# Substitutions in a minibinder against shikimate kinase

The target is shikimate kinase from Propionibacteriales.

Target sequence: MASVLVVGGPGAGKSSVAEELRRRGLRSVDADFVLARWERPDGSPVPFPAEAPSMEWIQRHRWHWVAERVDQVLAESPLVVCGTAANMGDYLARFDLLILLQVDELTMTRRLSDPRRTNDFGKSKATLQWSLDWRPQLEAEMLAAGAHPVDARQPLAAVTDEVIHLATTAGIPLPVAKDTY

Starting binder sequence: MLTPEEIRRELYRRIQDVLDGIDFSSMSADEFWYVIDAAQEFESLARRGDFAAARRVFEEILKFLESLQ

The two are predicted to dock like this:
Amino acid sequence: MASVLVVGGPGAGKSSVAEELRRRGLRSVDADFVLARWERPDGSPVPFPAEAPSMEWIQRHRWHWVAERVDQVLAESPLVVCGTAANMGDYLARFDLLILLQVDELTMTRRLSDPRRTNDFGKSKATLQWSLDWRPQLEAEMLAAGAHPVDARQPLAAVTDEVIHLATTAGIPLPVAKDTY
Amino acid sequence: MLTPEEIRRELYRRIQDVLDGIDFSSMSADEFWYVIDAAQEFESLARRGDFAAARRVFEEILKFLESLQ
């Protein structure tokens, strides 16, 4: 069983890559959407904010993958998981391939302001500043962990082709998505 | 009247609230993947601006979750 983790900061294109993989009939999961939640430091869940949170609120809470959900997703491997969380370091060994979607501040800022996004994290001053501050730390940590960088400024189709190519080269057979609703 | 951007934000918040309330550990693998795949389709439809289809998928998720009780 082999799984791929695609990480990147807000605005790097993780959700788009996950969607494009699914559109091509491959099994992929948008972890920022379906595996993560806001938690208090004690691990208890906090409701998703109705409005853009302040910097102070962001700093008091944790964007965490929920262990039970991660276990259920990875039990049905192989697949591609696209997402990032503050606790993802606890799960990196569960993946056979780590891929980092790299962007620059200009591209990131432009993508975060796109009105077609459903998740508006990065549109307010506080969430944008948090995203800009976090991206270089995330990228440095993931490269140190052995992630393969992909230039995510490329068109979506090219980024997705490169993700598939890396998985294939690593010997990870990406199966067709399971039957759904 | 909400703008398309405001509708997307509200739809995203609604599905997050639903997902936060689910006990995934009690689901079979098939039930788990049904919910995950449907939630991702819902988000894709909302992003594309097909709000009628997104709301239909949301209602199907709610019906499915109710059927598991």

All structures and binding effects described here are computed predictions, and however plausible, none has been measured.

## I15->Y + D20->W + F24->N

It seems that I15->Y + D20->W + F24->N, placed in the starting binder, is unfavorable to predicted binding. The binder's loop residue F24 lies against target R69 and makes a backbone hydrogen bond to Q72, and the smaller, polar asparagine keeps neither contact. On the first helix, Y15 meets target F33 as isoleucine did, while W20 only grazes target R69. The lost loop contacts are a plausible cause, though the three substitutions cannot be judged separately. The starting binder remains the best design so far.

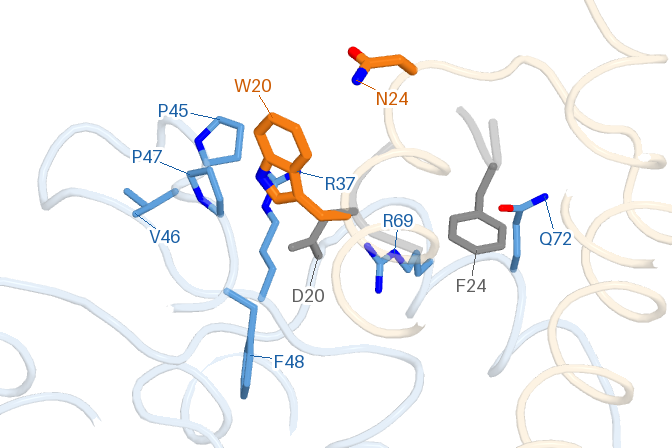
D20->W and F24->N near target R37, F48, R69 and Q72, with old side chains in gray, new ones in orange and target residues in blue. Throughout, dashed lines are the polar contacts of just the one model drawn; the text follows the consensus of the predictions, so the two can differ.

## R47->L

With R47->L, predicted binding stays put. The arginine, on the binder's second helix, forms a salt bridge with target E19, whereas leucine only brushes E19, R116 and T118. The bridge appears dispensable, perhaps because the binder's S44 and R48 also engage E19. The substitution is not kept.

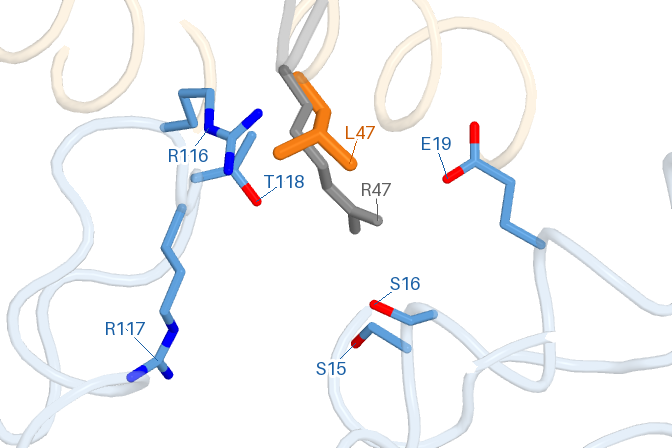
R47->L beside target E19, R116 and T118.

## E59->A

Should the binder carry E59->A, its affinity for the target is expected to hold steady. Position 59 lies on the third helix, where neither glutamate nor alanine makes lasting contact with the target. The bridge from binder R48 to target E19 also disappears, at no evident cost. E59 stays.

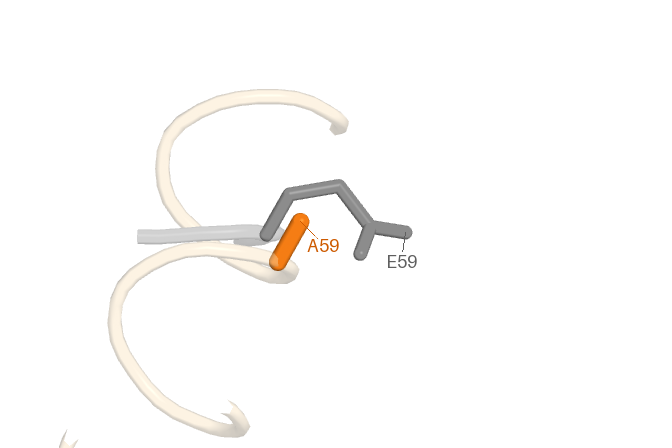
E59->A, with no target residue close enough to be drawn.

## E43->K

It seems that E43->K, placed in the best design so far, is inconsequential for predicted binding. On the second helix, E43 rests against target F33 and T118 and hydrogen-bonds to T118. Lysine keeps the packing and trades that bond for one to target S15 and a salt bridge with D30. A positive charge should suit this acidic neighbor, but binder Y12 loses contact with target F33 and F48, which may cancel the gain. The lysine is not adopted.

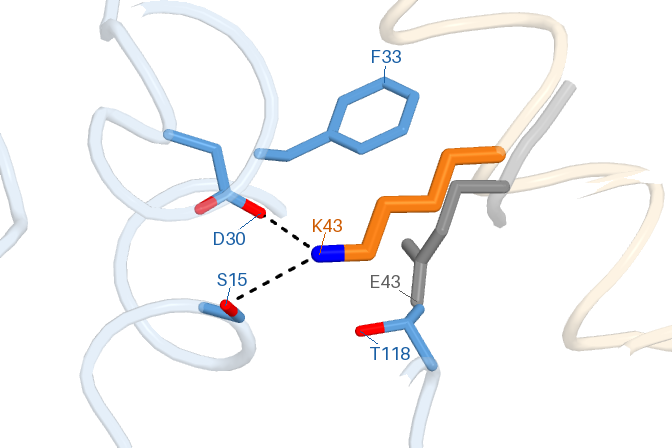
E43->K among target S15, D30, F33 and T118.

## F24->Y + D37->A + E60->P

What happens to modelled binding with F24->Y + D37->A + E60->P is that it goes down. Binder Y24 still lies against target R69 and reaches E68, but the backbone bond to Q72 is gone. Positions 37 and 60 give up their faint contacts around target Y181. Proline lacks a backbone amide hydrogen and could disturb the binder's third helix, although this variant does not isolate that effect. All three are set aside.

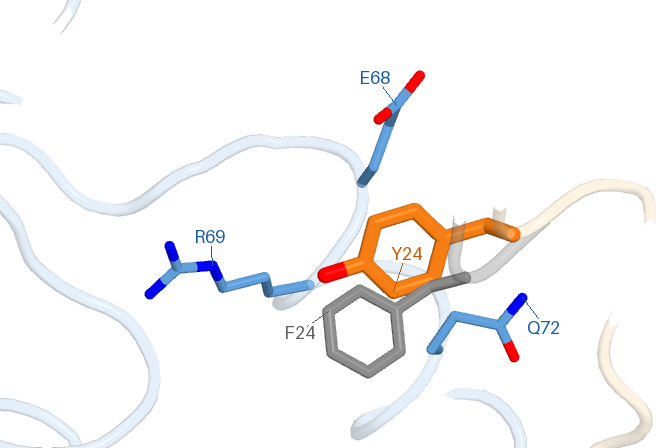
F24->Y near target E68, R69 and Q72, with the old binder laid onto the new pose.

## Y12->Q

Should the binder carry Y12->Q, its predicted affinity will fall. The tyrosine projects from the first helix to touch target F33, F48, T118 and N119, and glutamine reaches only F33. The binder's Q16, Q40 and E43 lose packing contacts as well. A broad aromatic ring apparently spans this patch in a way that a narrow, flexible amide cannot. Y12 is retained.

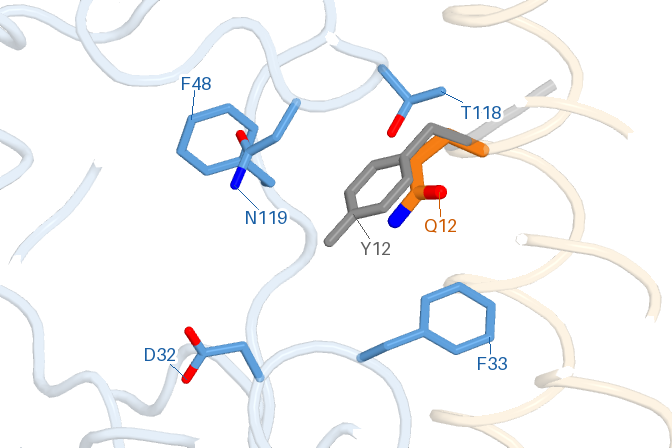
Y12->Q with target F33, F48, T118 and N119.

## E5->T + L19->N + E41->L

It seems that E5->T + L19->N + E41->L is strongly unfavorable to predicted binding, and the binder shifts on the target. Binder L19 lies against target F33 and V34, with a backbone hydrogen bond to R69, whereas asparagine merely skims P47. T5 exchanges contact with target P115 and a salt bridge with K123 for contacts with T118 and D120. On the second helix, L41 loses the glutamate's contact with target Y181. A polar group facing the hydrophobic F33 and V34 is a likely liability, but any of the three may contribute, and none is kept.

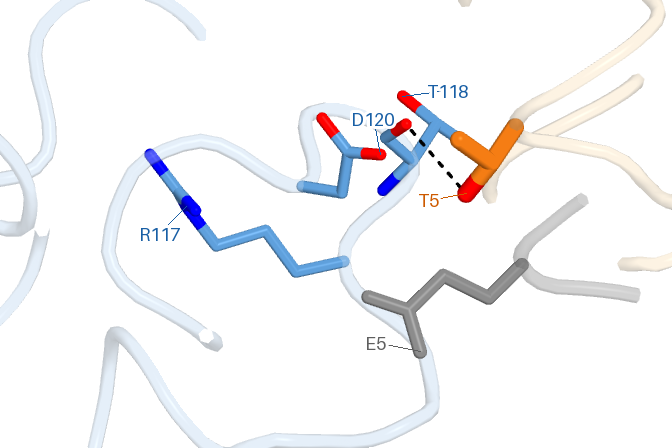
E5->T near target R117, T118 and D120, with the old binder laid onto the new pose.

## Y12->S + Q40->V + R47->W

With Y12->S + Q40->V + R47->W, predicted binding goes down sharply. No reliable bound arrangement emerges, so only the old contacts can be described. Serine removes the binder ring that spans target F33, F48, T118 and N119. Valine cannot make the side-chain hydrogen bonds available to binder Q40, which engages target R22 and the backbone of D30. Tryptophan cannot form a salt bridge with target E19. The damage is consistent with the earlier loss of Y12, but cannot be assigned to one position. The variant is dropped.

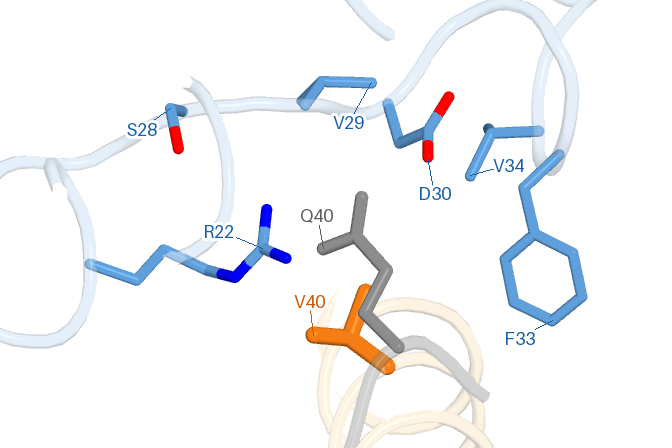
Q40->V with target R22, D30, F33 and V34.

## Y12->F + F32->Q + Q40->N

Should the binder carry Y12->F + F32->Q + Q40->N, its affinity is predicted to fall, and it settles in a different pose. Binder F12 finds no stable partner. Q32 leaves target Q72 and V73, which the phenylalanine covered from the second helix, and bonds to the backbone of L156 and A157. N40 touches target S15 instead of R22, D30 and F33. With the whole binder displaced, this says little about whether position 12 needs its hydroxyl. The starting binder is still the best design so far.

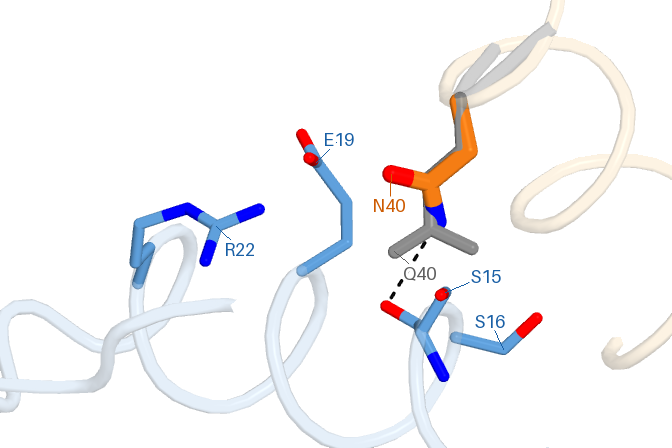
Q40->N near target S15, S16, E19 and R22, with the old binder laid onto the new pose.

## D37->E

It seems that D37->E makes no real difference to predicted binding. The aspartate, on the binder's second helix, grazes target T180 and Y181, and the longer glutamate grazes R27 and K178. These basic residues could complement an acid, but no salt bridge forms. D37 stays.

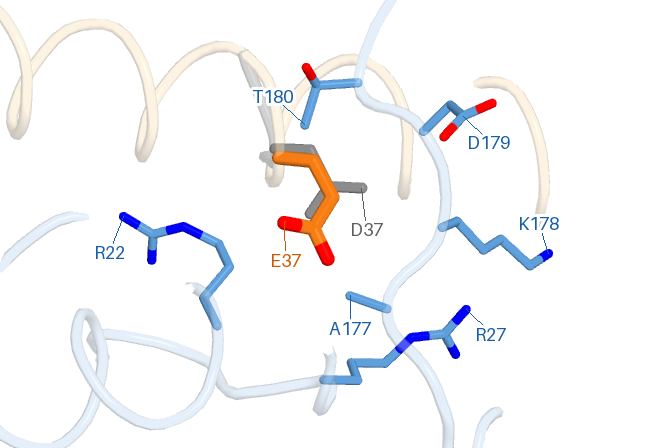
D37->E near target R27, K178 and T180.

## R48->Y

What happens to computed binding with R48->Y is that it stays put. At the end of the binder's second helix, tyrosine replaces the salt bridge to target E19 with packing against that residue and a hydrogen bond to R23. The exchange appears to be an even one, and it is not carried forward.

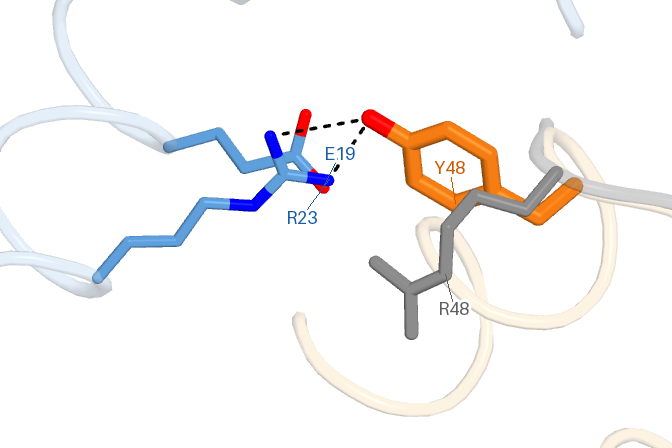
R48->Y beside target E19 and R23.

## I15->M

Should the binder carry I15->M, its predicted affinity will rise. Both side chains reach from the first helix to target F33, so the visible differences lie elsewhere. Binder F42 now meets F33 while A39 and Q40 withdraw from it. Binder R13 and F32 gain contact with target F48 and R69, respectively, and the bridge from binder R48 to target E19 lapses. Methionine is unbranched and flexible, and may let the helices settle more closely around the F33 ring. This variant becomes the best design so far.

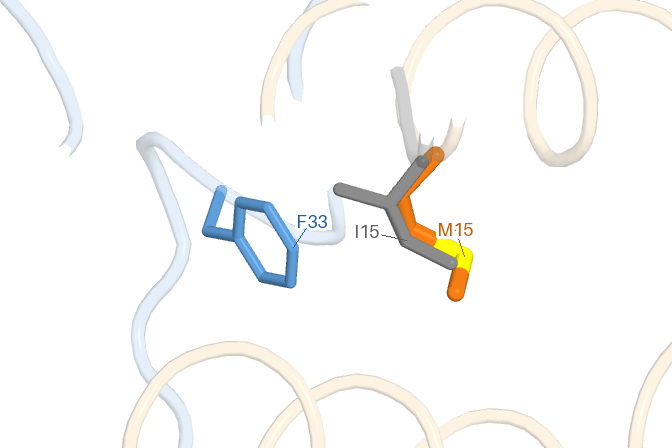
I15->M against target F33.

## L19->E

It seems that L19->E, placed in the new best design, is highly unfavorable to predicted binding. The binder's backbone bond to target R69 survives, but the packing against V34 does not. Nearby, binder Q16 loses its bond to the backbone of target F33, and binder Y12 parts from N119. A carboxylate is costly to shield from water beside hydrophobic residues, which probably explains the result and agrees with the variant containing L19->N. Leucine is retained.

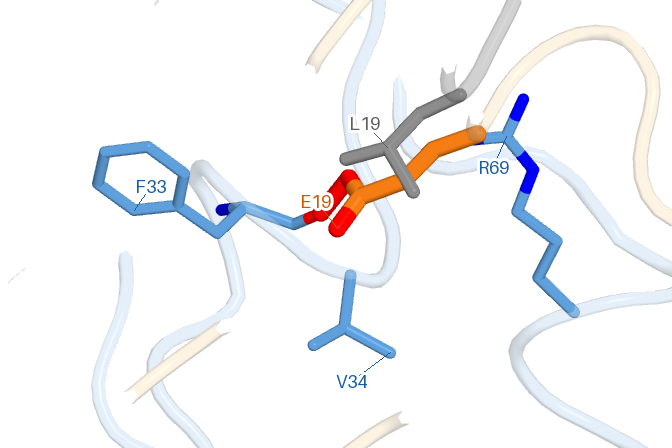
L19->E with target F33, V34 and R69.

## Q40->E

With Q40->E, modelled binding goes down. The binder's glutamate keeps contact with target R22 and the backbone of D30, and even adds a salt bridge with R22 and packing against V29. Elsewhere, binder R13 gains polar contacts, but R9 loses its bridge to target D120, and Y12 and R13 leave target F48. The local contacts do not explain the decline, though a negative charge close to target D30 may be costly. Q40 stays.

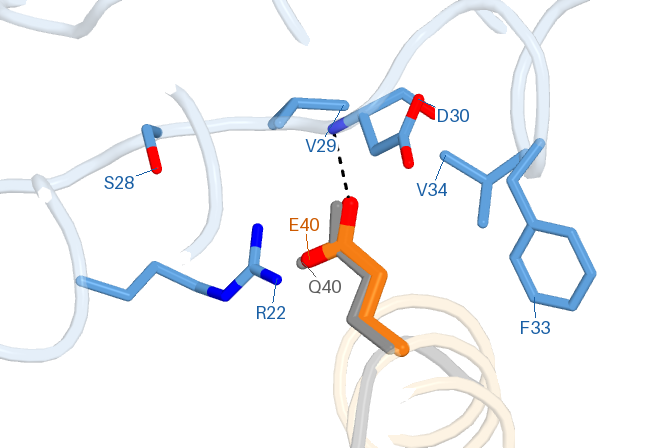
Q40->E among target R22, V29 and D30.

## R8->K + Q40->L + S44->G

Should the binder carry R8->K + Q40->L + S44->G, its affinity is expected to hold steady. On the first helix, K8 keeps contact with target T118 but loses the arginine's hold on P115 and R116. Binder G44 gives up the hydrogen bond to target E19. Binder L40 replaces the bond to the target's D30 backbone with packing against R22, D30 and V34. Hydrogen bonding at position 40 thus seems optional, at least in this combination. The best design so far is unchanged.

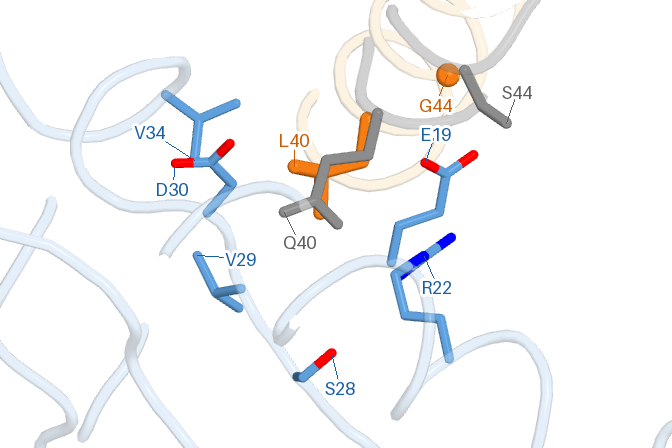
Q40->L and S44->G near target E19, R22, D30 and V34.

## Q16->K + A29->R + E43->H

It seems that Q16->K + A29->R + E43->H is favorable to predicted binding. Binder Q16 bonds to the backbone of target F33, whereas lysine bonds to the backbone of D32, F33 and A36 and lies along the F33 and F48 rings. Its ammonium group is well suited to a cluster of carbonyl oxygens. At the start of the second helix, R29 forms a salt bridge with target E76, which alanine scarcely reached. Binder H43 keeps the contacts with target F33 and T118 and replaces a like-charge approach to D30 with a hydrogen bond.

Each change is chemically reasonable, but their shares are unknown, and removing the acid at position 43 brought no gain with E43->K. All three are carried forward in the best design so far.

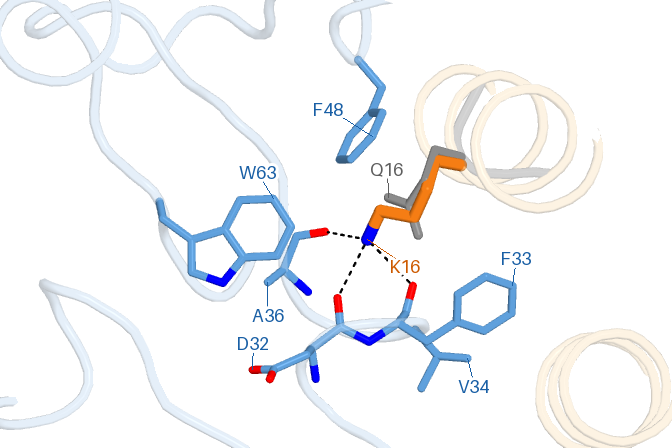
Q16->K with target D32, F33, A36 and F48.

## E5->Q

What happens to predicted binding with E5->Q is that it stays put. Near the start of the binder's first helix, glutamine still touches target P115 and K123, but cannot form the salt bridge with K123. That bridge probably contributes little, as is common for ion pairs exposed to water. E5 is retained.

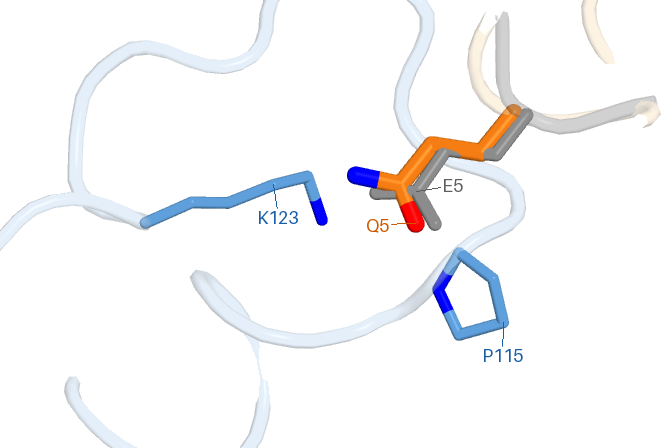
E5->Q beside target P115 and K123.

## The resulting design

The best design overall carries I15->M + Q16->K + A29->R + E43->H. Its predicted binding is far better than that of the starting binder, and its interface is modelled with confidence.

Final binder sequence: MLTPEEIRRELYRRMKDVLDGIDFSSMSRDEFWYVIDAAQEFHSLARRGDFAAARRVFEEILKFLESLQ

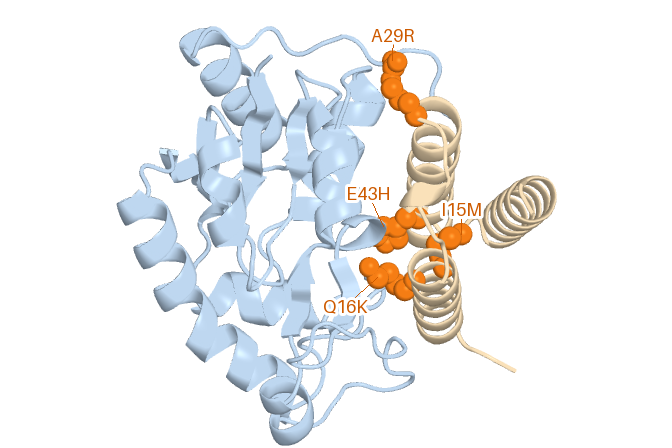
The whole final complex, with the target in pale blue, the binder in pale orange and the side chains that differ from the start as orange spheres.

## What this target wants from a binder

The predictions favor close, largely hydrophobic packing around target F33, V34 and F48. On the binder, that means tyrosine at 12, flexible methionine at 15 and leucine at 19, each supported by a single substitution. Binder F24, F32 and W33 extend the modelled interface over target R69, Q72, V73 and L79, although their individual worth is not established.

Around this core, the predictions favor a set of polar partners: lysine at binder position 16 for the target's backbone carbonyls, arginine at 29 for target E76, and histidine at 43 for target D30 and T118. The evidence supports these as a group. Position 40 does well with glutamine and, in one combination, tolerates leucine.

The predictions argue against an acid at binder position 19 or 40 and against trading the ring at 12 for a smaller polar side chain. Binder positions 5, 37, 47, 48 and 59 each tolerate the single substitution tried there, and gaining or losing a salt bridge is, by itself, a poor guide to predicted affinity.